Interviewer: The target is a bacterial KaiB domain-containing protein: MSKKPRDKTATYDRALAKADAQVYVLRLCISGMTPRSRAALVNLKKICETYLKGQYQLEVIDLYQQPGLAAKHQILATPTLLKTVPPPLRRLIGDLSDTTGSLRRLGVSVETKAT

The starting antibody Fv is: VH: EVQLVQSGPELKKPGASVKVSCKASGYPIGFTAINWVRQAPGQGLEWMGWIFKLMDETTYADDFKGRFVFSLDTSVSTAYLQISSLKAEDTAVYYCERHINWDNWGQGTLVTVSS VL: DIQVTQSPSSLSASVGDRVTITCITSTDVGTALNWYQQKPGKVPKLLISGASTLQPGVPSRFSGSGSGTDFTLTISSLQPEDVATYYCLQNTNRLLTFGQGTKVEIK

The two are predicted to dock like this:
Amino acid sequence: MSKKPRDKTATYDRALAKADAQVYVLRLCISGMTPRSRAALVNLKKICETYLKGQYQLEVIDLYQQPGLAAKHQILATPTLLKTVPPPLRRLIGDLSDTTGSLRRLGVSVETKAT
Amino acid sequence: EVQLVQSGPELKKPGASVKVSCKASGYPIGFTAINWVRQAPGQGLEWMGWIFKLMDETTYADDFKGRFVFSLDTSVSTAYLQISSLKAEDTAVYYCERHINWDNWGQGTLVTVSS
Amino acid sequence: DIQVTQSPSSLSASVGDRVTITCITSTDVGTALNWYQQKPGKVPKLLISGASTLQPGVPSRFSGSGSGTDFTLTISSLQPEDVATYYCLQNTNRLLTFGQGTKVEIK
Repeated sequence: MSKKPRDKTATYDRALAKADAQVYVLRLCISGMTPRSRAALVNLKKICETYLKGQYQLEVIDLYQQPGLAAKHQILATPTLLKTVPPPLRRLIGDLSDTTGSLRRLGVSVETKAT
Repeated sequence: EVQLVQSGPELKKPGASVKVSCKASGYPIGFTAINWVRQAPGQGLEWMGWIFKLMDETTYADDFKGRFVFSLDTSVSTAYLQISSLKAEDTAVYYCERHINWDNWGQGTLVTVSS
Repeated sequence: DIQVTQSPSSLSASVGDRVTITCITSTDVGTALNWYQQKPGKVPKLLISGASTLQPGVPSRFSGSGSGTDFTLTISSLQPEDVATYYCLQNTNRLLTFGQGTKVEIK
């Protein structure tokens, strides 16, 4: 019969607390509000409010209105979700319709948020 | 070039209402959060909350739930702070500020509440 | 809510002095802490983002350090134009908190 070690529990709880404190810096780059970009935004809202509530900073960049930002952020297609924090940098191209895949690529732990 | 230009100073009596405007240029105003920050005379900066129109999110800091209402009209690229039932302690400069970078502040709007 | 305690509330120093301002957060915020300068009658100006990243156009005598809960803004050699109130801001969650401010004056 195994005893629950205090040190292991405290280490696990600190890891969960750090995950809950992690802030994500996200930029959704679009070229006008096309149907695919609108779908990406809808899916991004769902991800942020379901899995990252209180843990994100977000802006949407319309490359038609701020065209220099395409080169600055190395955006080759739209819509593209750019995550700069936490490292590493990730670019998720497309409409983010695969929620589980998107969370995995963003490095978001599903077990602590969604169960 | 992103700019936030606020409405001019207001002199009000207790019990009145005021609406401060914050007009954005250089980006689509609803595509980032707009923060509101208060500074009473001789006092420090207080975060009041934010509005993020595209995400349909409005958050108020605890001390600002009730009489303070944020709104945003994309057709005129303007965010608004409305304060109802004005009190003498509402006398302050009110700033709008563009999230995510925290490097674009409006010039501030002085609201003076005096009988 | 994350509390931010800034110290000292005010200080007076001579030109050329090293000045240190401290912010302590009630919880671990990683490096999600900014520093601002506000001169009398002016809007706040961002000096340091992400605890240590100096903003363009900010003199190199300003530096930021720290992570977790303990953060420091340093002015290596105080200049007359540095008379201002300095604020830290934690920006780790949707609910943000300014420090109380540190008023810096020249003797």

Where do they meet?

Designer: Every structure and outcome here is computed, and none is measured. The site centres on the target strand from Tyr56 to Val60, with Val25 and Arg27 on another strand, Leu41, Lys45 and Glu49 on a helix, and Gln65 in a loop. Binder residues carry HC or LC for heavy or light chain, and unlabelled residues are the target's. Numbering is sequential along each chain.

Interviewer: HC Gly26 grazes Gln66, while HC Ile100 rests against Val25 and Gln57 through Glu59. Does a variant with HC Gly26Ser and HC Ile100Arg outperform the starting baseline?

Designer: No, it is predicted to underperform badly, with no reliable pose. Arginine may suit isoleucine's snug site poorly, though either edit could be responsible.

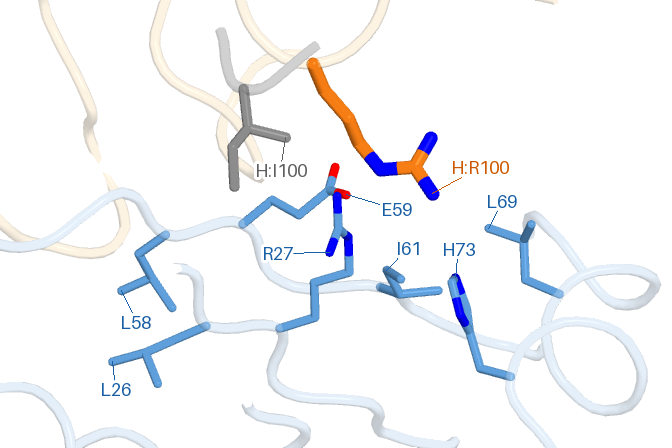
HC Ile100Arg is overlaid on the baseline pose near Arg27, Leu58 and Glu59, with the old side chain gray, the new orange and target residues blue. Dashes in these pictures mark polar contacts in a single prediction; the description keeps to bonds found in a majority of the models.

Interviewer: HC Pro28 lies against Gln65, and HC His99 against Gln57. Do HC Pro28His and HC His99Asn bring stronger binding?

Designer: No, predicted binding roughly matches the baseline, which stays. HC His28 makes a backbone hydrogen bond to Gln65, and HC Asn99 only brushes Glu59. New contacts elsewhere with Met33, Gln66 and Arg27 may offset HC Ile100 losing Leu58 and Glu59.

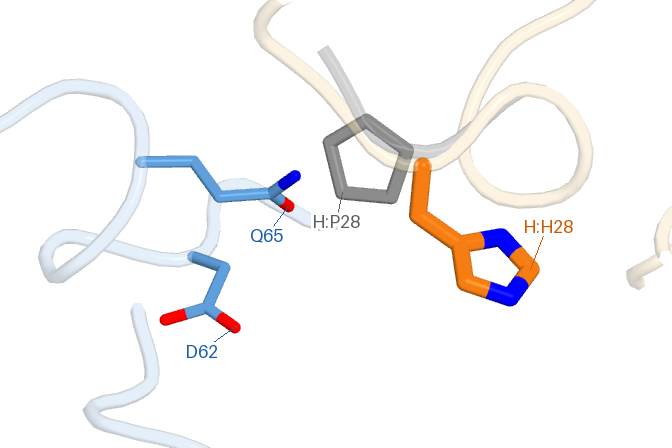
HC Pro28His is shown with Asp62 and Gln65.

Interviewer: HC Asn101 hydrogen-bonds to Arg27, LC Asn93 skims Val23 and Gly54, and LC Arg94 leans on Gly54. Are HC Asn101Ile, LC Asn93Asp and LC Arg94Glu together likely to harm binding?

Designer: Yes, the predicted harm is large, and no dependable pose emerges. Removing a hydrogen bond and adding two negative charges are both plausible causes.

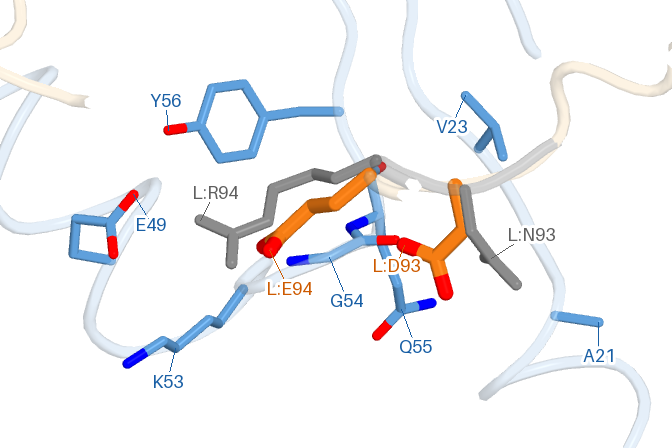
LC Asn93Asp and LC Arg94Glu are overlaid on the baseline pose near Val23 and Gly54.

Interviewer: HC Glu57 sits near Glu49. LC Thr92 grazes Ala21 and, like LC Asn93, Val23 and Gly54. True or false: combining HC Glu57Lys, LC Thr92Asn and LC Asn93Pro costs some binding.

Designer: False; it gains predicted binding and becomes the baseline. HC Lys57 forms a salt bridge with Glu49, LC Pro93 nestles against Val23 and Gly54 through Tyr56, and LC Asn92 keeps the same faint contacts. Turning repulsion into attraction probably helps, as may the added packing, but their shares are unknown.

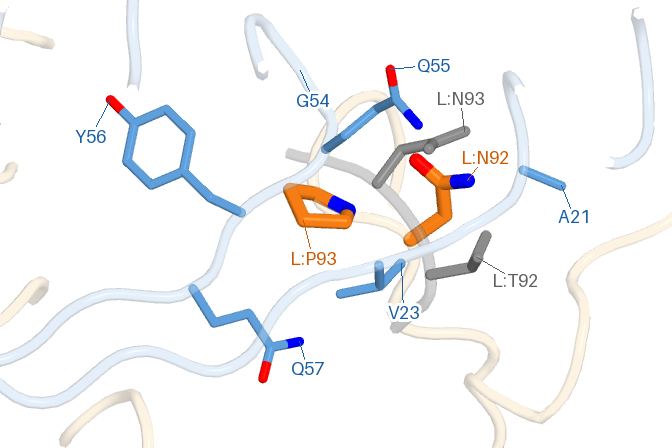
LC Asn93Pro and LC Thr92Asn appear with Ala21, Val23 and Gly54 through Gln57.

Interviewer: HC Phe31 contacts Ile30 and Val60, and its backbone hydrogen-bonds to Val60's. Does HC Phe31Lys leave affinity intact?

Designer: No, predicted affinity drops sharply, leaving no trustworthy pose. This hydrophobic patch probably accommodates a charge poorly.

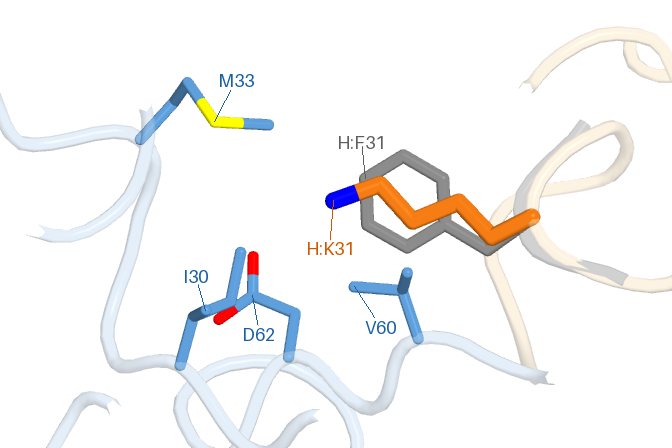
HC Phe31Lys is overlaid on the baseline pose beside Ile30, Met33 and Val60.

Interviewer: Can you help me understand how HC Asn101Lys, replacing Arg27's hydrogen-bond partner, affects recognition?

Designer: Predicted recognition suffers greatly. The lysine puts a positive charge near Arg27, so repulsion likely replaces a favorable contact.

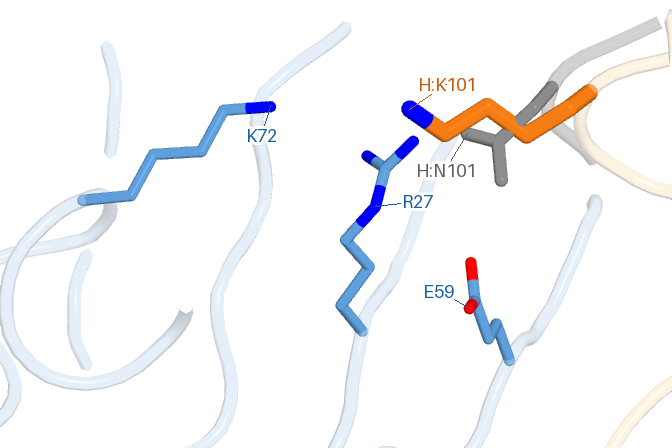
HC Asn101Lys is shown with Arg27, Glu59 and Lys72.

Interviewer: HC Gly26 brushes Gln65 and Gln66, LC Asn91 has a backbone hydrogen bond to Gln57, and LC Pro93 covers Val23 and Gly54 through Tyr56. Does a variant with HC Gly26Arg, LC Asn91Phe and LC Pro93Asp outperform the baseline?

Designer: No, it is predicted to fall far short, without a convincing pose. Losing the proline's packing may matter, but so may the two bulkier side chains.

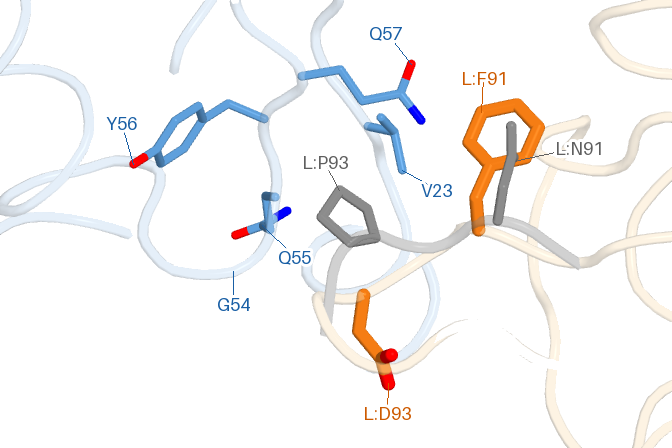
LC Pro93Asp and LC Asn91Phe are overlaid on the baseline pose near Val23, Tyr56 and Gln57.

Interviewer: HC Tyr27 only skims Gln65 and Gln66. Does HC Tyr27Glu strengthen binding?

Designer: No, computed binding weakens greatly, and the pose is uncertain. Such faint contacts don't explain that; perhaps the tyrosine supports its own loop's shape.

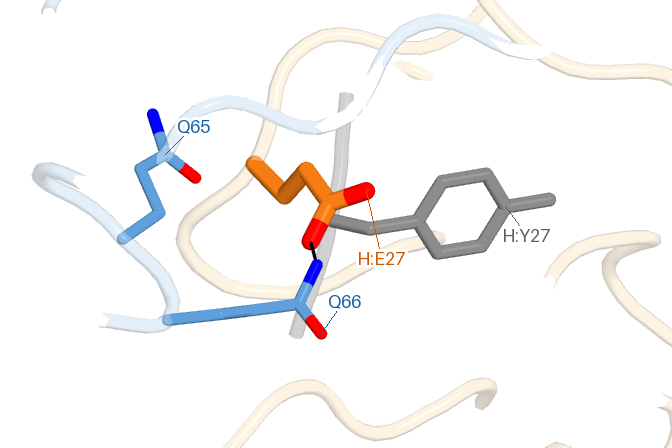
HC Tyr27Glu appears with Gln65 and Gln66.

Interviewer: HC Pro28 rests on Gln65. Is HC Pro28Thr likely to be harmful?

Designer: No, it is predicted to be beneficial, and joins the baseline. Threonine hydrogen-bonds to Gln65 through both backbone and side chain. Proline can donate neither bond, which plausibly explains the gain.

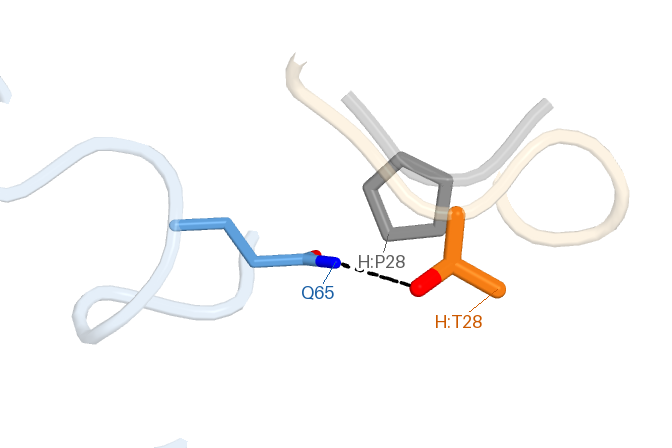
HC Pro28Thr is shown beside Gln65.

Interviewer: HC Phe31 now covers Ile30, Met33 and Val60, while LC Gly30 has no lasting contact. True or false: HC Phe31Trp with LC Gly30Asn sacrifices binding.

Designer: False; predicted binding is about the same, so the baseline stays. Tryptophan keeps phenylalanine's contacts, suggesting another aromatic ring fits. LC Asn30 reaches Ala21 and hydrogen-bonds to Gln22, without a net gain for the pair.

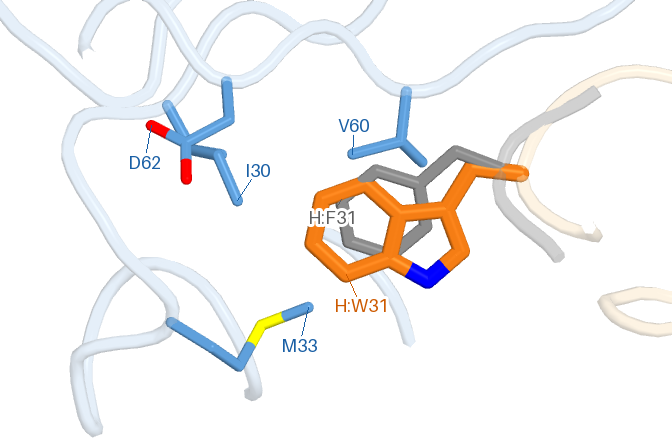
HC Phe31Trp appears with Ile30, Met33 and Val60.

Interviewer: HC Phe52 presses on Leu58, and HC Arg98 forms a salt bridge with Glu59. Do HC Phe52Trp and HC Arg98Trp leave affinity intact?

Designer: No, predicted affinity falls steeply, with no credible pose. Crowding, the lost charge pair or both could be responsible.

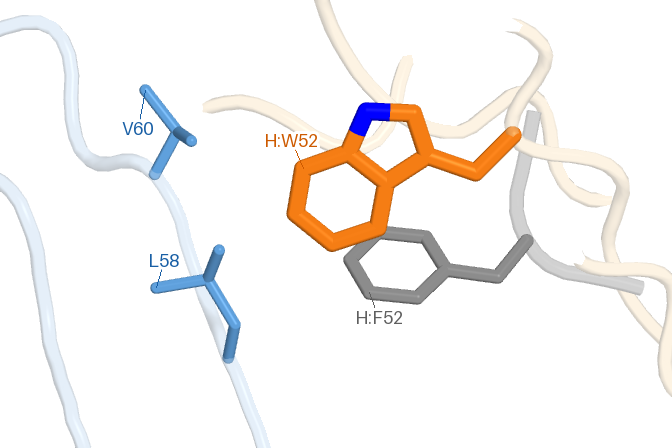
HC Phe52Trp is shown with Leu58 and Val60.

Interviewer: HC Thr28 hydrogen-bonds to Gln65, while HC Leu54 contacts Leu41 and has a backbone hydrogen bond to Lys45. How do HC Thr28Ser and HC Leu54Ile affect recognition?

Designer: Predicted recognition looks essentially the same, and neither is kept. Serine preserves the Gln65 bonds, so its hydroxyl seems sufficient. HC Ile54 touches Leu41 and Val60 but loses the Lys45 bond, perhaps offset by a new salt bridge from HC Asp56 to Lys45.

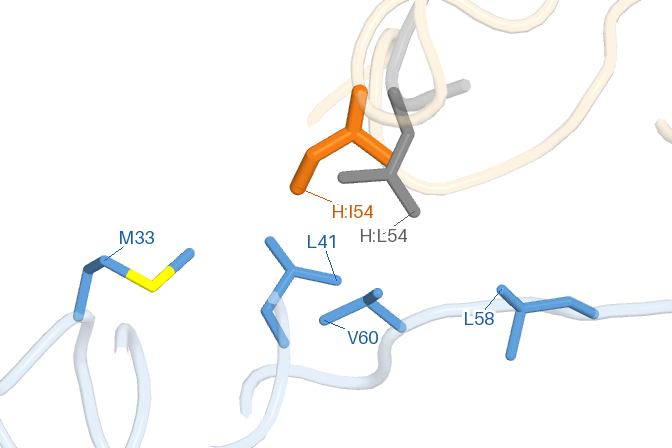
HC Leu54Ile appears with Met33, Leu41, Leu58 and Val60.

Interviewer: HC Gly30 has no persistent contact, and HC His99 lies against Gln57. Is it correct that HC Gly30Ala with HC His99Gly outperforms the baseline?

Designer: Correct; the variant is predicted to bind better and becomes the baseline. HC Ala30 still lacks a steady partner, and HC Gly99 merely grazes Glu59. HC Val2 gains Gln66, while LC Pro93 loses Gly54. These contacts hardly explain the improvement, which may reflect altered loop shape.

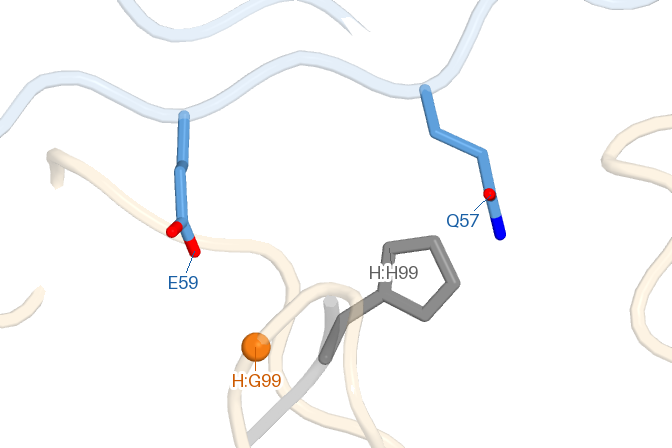
HC His99Gly is shown with Gln57 and Glu59.

Interviewer: HC Asn101 still hydrogen-bonds to Arg27. Does HC Asn101Asp bring stronger binding?

Designer: No, modelled binding is on par, so asparagine stays. Aspartate forms a salt bridge with Arg27, and HC Ile100 gains a backbone hydrogen bond to Glu59, but HC Arg98 loses its bridge to Glu59. The changes may cancel.

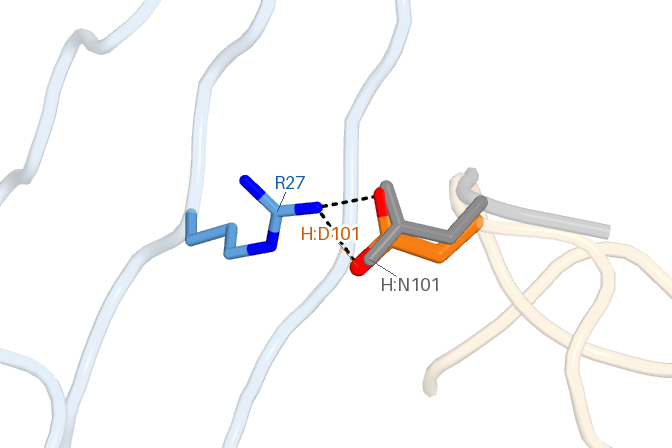
HC Asn101Asp appears beside Arg27.

Interviewer: HC Thr32 contacts Glu59, HC Phe52 contacts Leu58, and LC Arg94 hydrogen-bonds to the backbones of Asp20 and Gly54. Are HC Thr32Ser, HC Phe52Ile and LC Arg94Met likely to do harm?

Designer: Yes, they are predicted to weaken binding. HC Ser32 hydrogen-bonds to Glu59, but HC Ile52 loses steady contact and LC Met94 merely rests on Gly54. Although HC Leu54 packs more widely, HC Met55 loses Leu58 and HC Arg98 its salt bridge. The losses probably outweigh the gains.

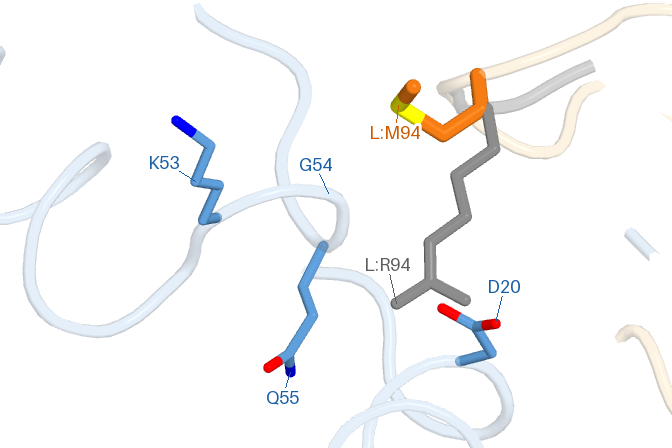
LC Arg94Met is shown with Asp20 and Gly54.

Interviewer: HC Phe31 spans Ile30, Met33 and Val60. True or false: HC Phe31Leu costs binding.

Designer: True, some predicted binding is lost. Leucine keeps the packing and backbone bond with Val60 but loses Ile30 and Met33, suggesting that size matters alongside hydrophobicity.

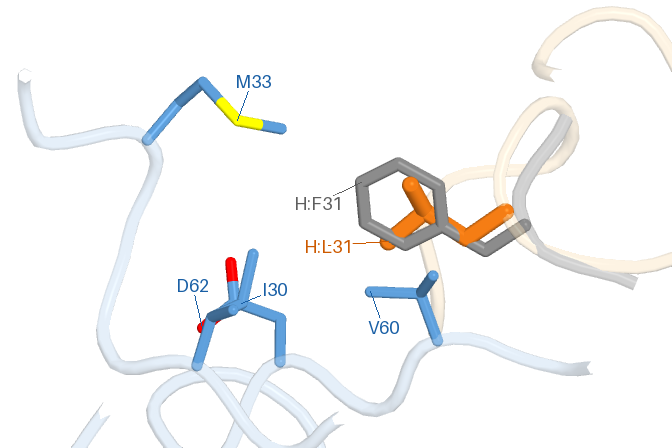
HC Phe31Leu appears with Ile30, Met33 and Val60.

Interviewer: Which design comes out best?

Designer: The one carrying HC Pro28Thr, HC Gly30Ala, HC Glu57Lys, HC His99Gly, LC Thr92Asn and LC Asn93Pro. It has a confidently modelled interface and is predicted to bind far better than the start: VH: EVQLVQSGPELKKPGASVKVSCKASGYTIAFTAINWVRQAPGQGLEWMGWIFKLMDKTTYADDFKGRFVFSLDTSVSTAYLQISSLKAEDTAVYYCERGINWDNWGQGTLVTVSS VL: DIQVTQSPSSLSASVGDRVTITCITSTDVGTALNWYQQKPGKVPKLLISGASTLQPGVPSRFSGSGSGTDFTLTISSLQPEDVATYYCLQNNPRLLTFGQGTKVEIK

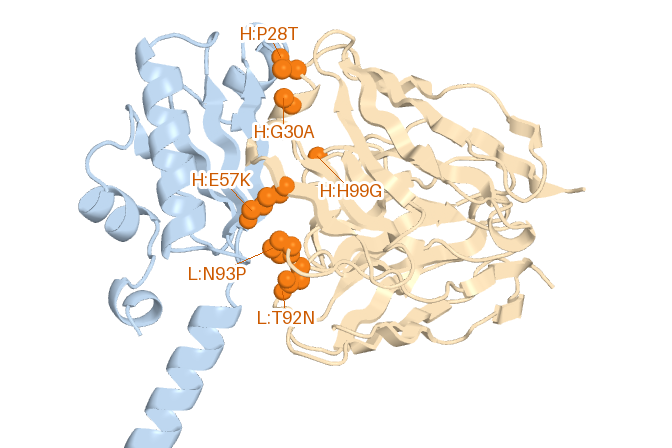
The final complex shows the target in pale blue and the binder in pale orange, with side chains that differ from the start as orange spheres.

Interviewer: What does this target want from a binder?

Designer: The predictions favor hydrophobic cover along the target's Tyr56 to Val60 strand: an aromatic ring at HC 31 reaching Ile30, Met33 and Val60, with HC Phe52, HC Met55 and HC Ile100 around Leu58. Around that, they favor a small hydroxyl side chain at HC 28 for Gln65, and asparagine or aspartate at HC 101 for Arg27.

With less certainty, because the edits come in groups, they favor HC Lys57 facing Glu49, HC Arg98 facing Glu59, LC Pro93 for packing, LC Arg94 for bonds to the target's backbone, and HC Ala30 paired with HC Gly99. They argue against lysine or the smaller leucine at HC 31, positive charge beside Arg27, and glutamate in place of HC Tyr27, even though that tyrosine scarcely meets the target.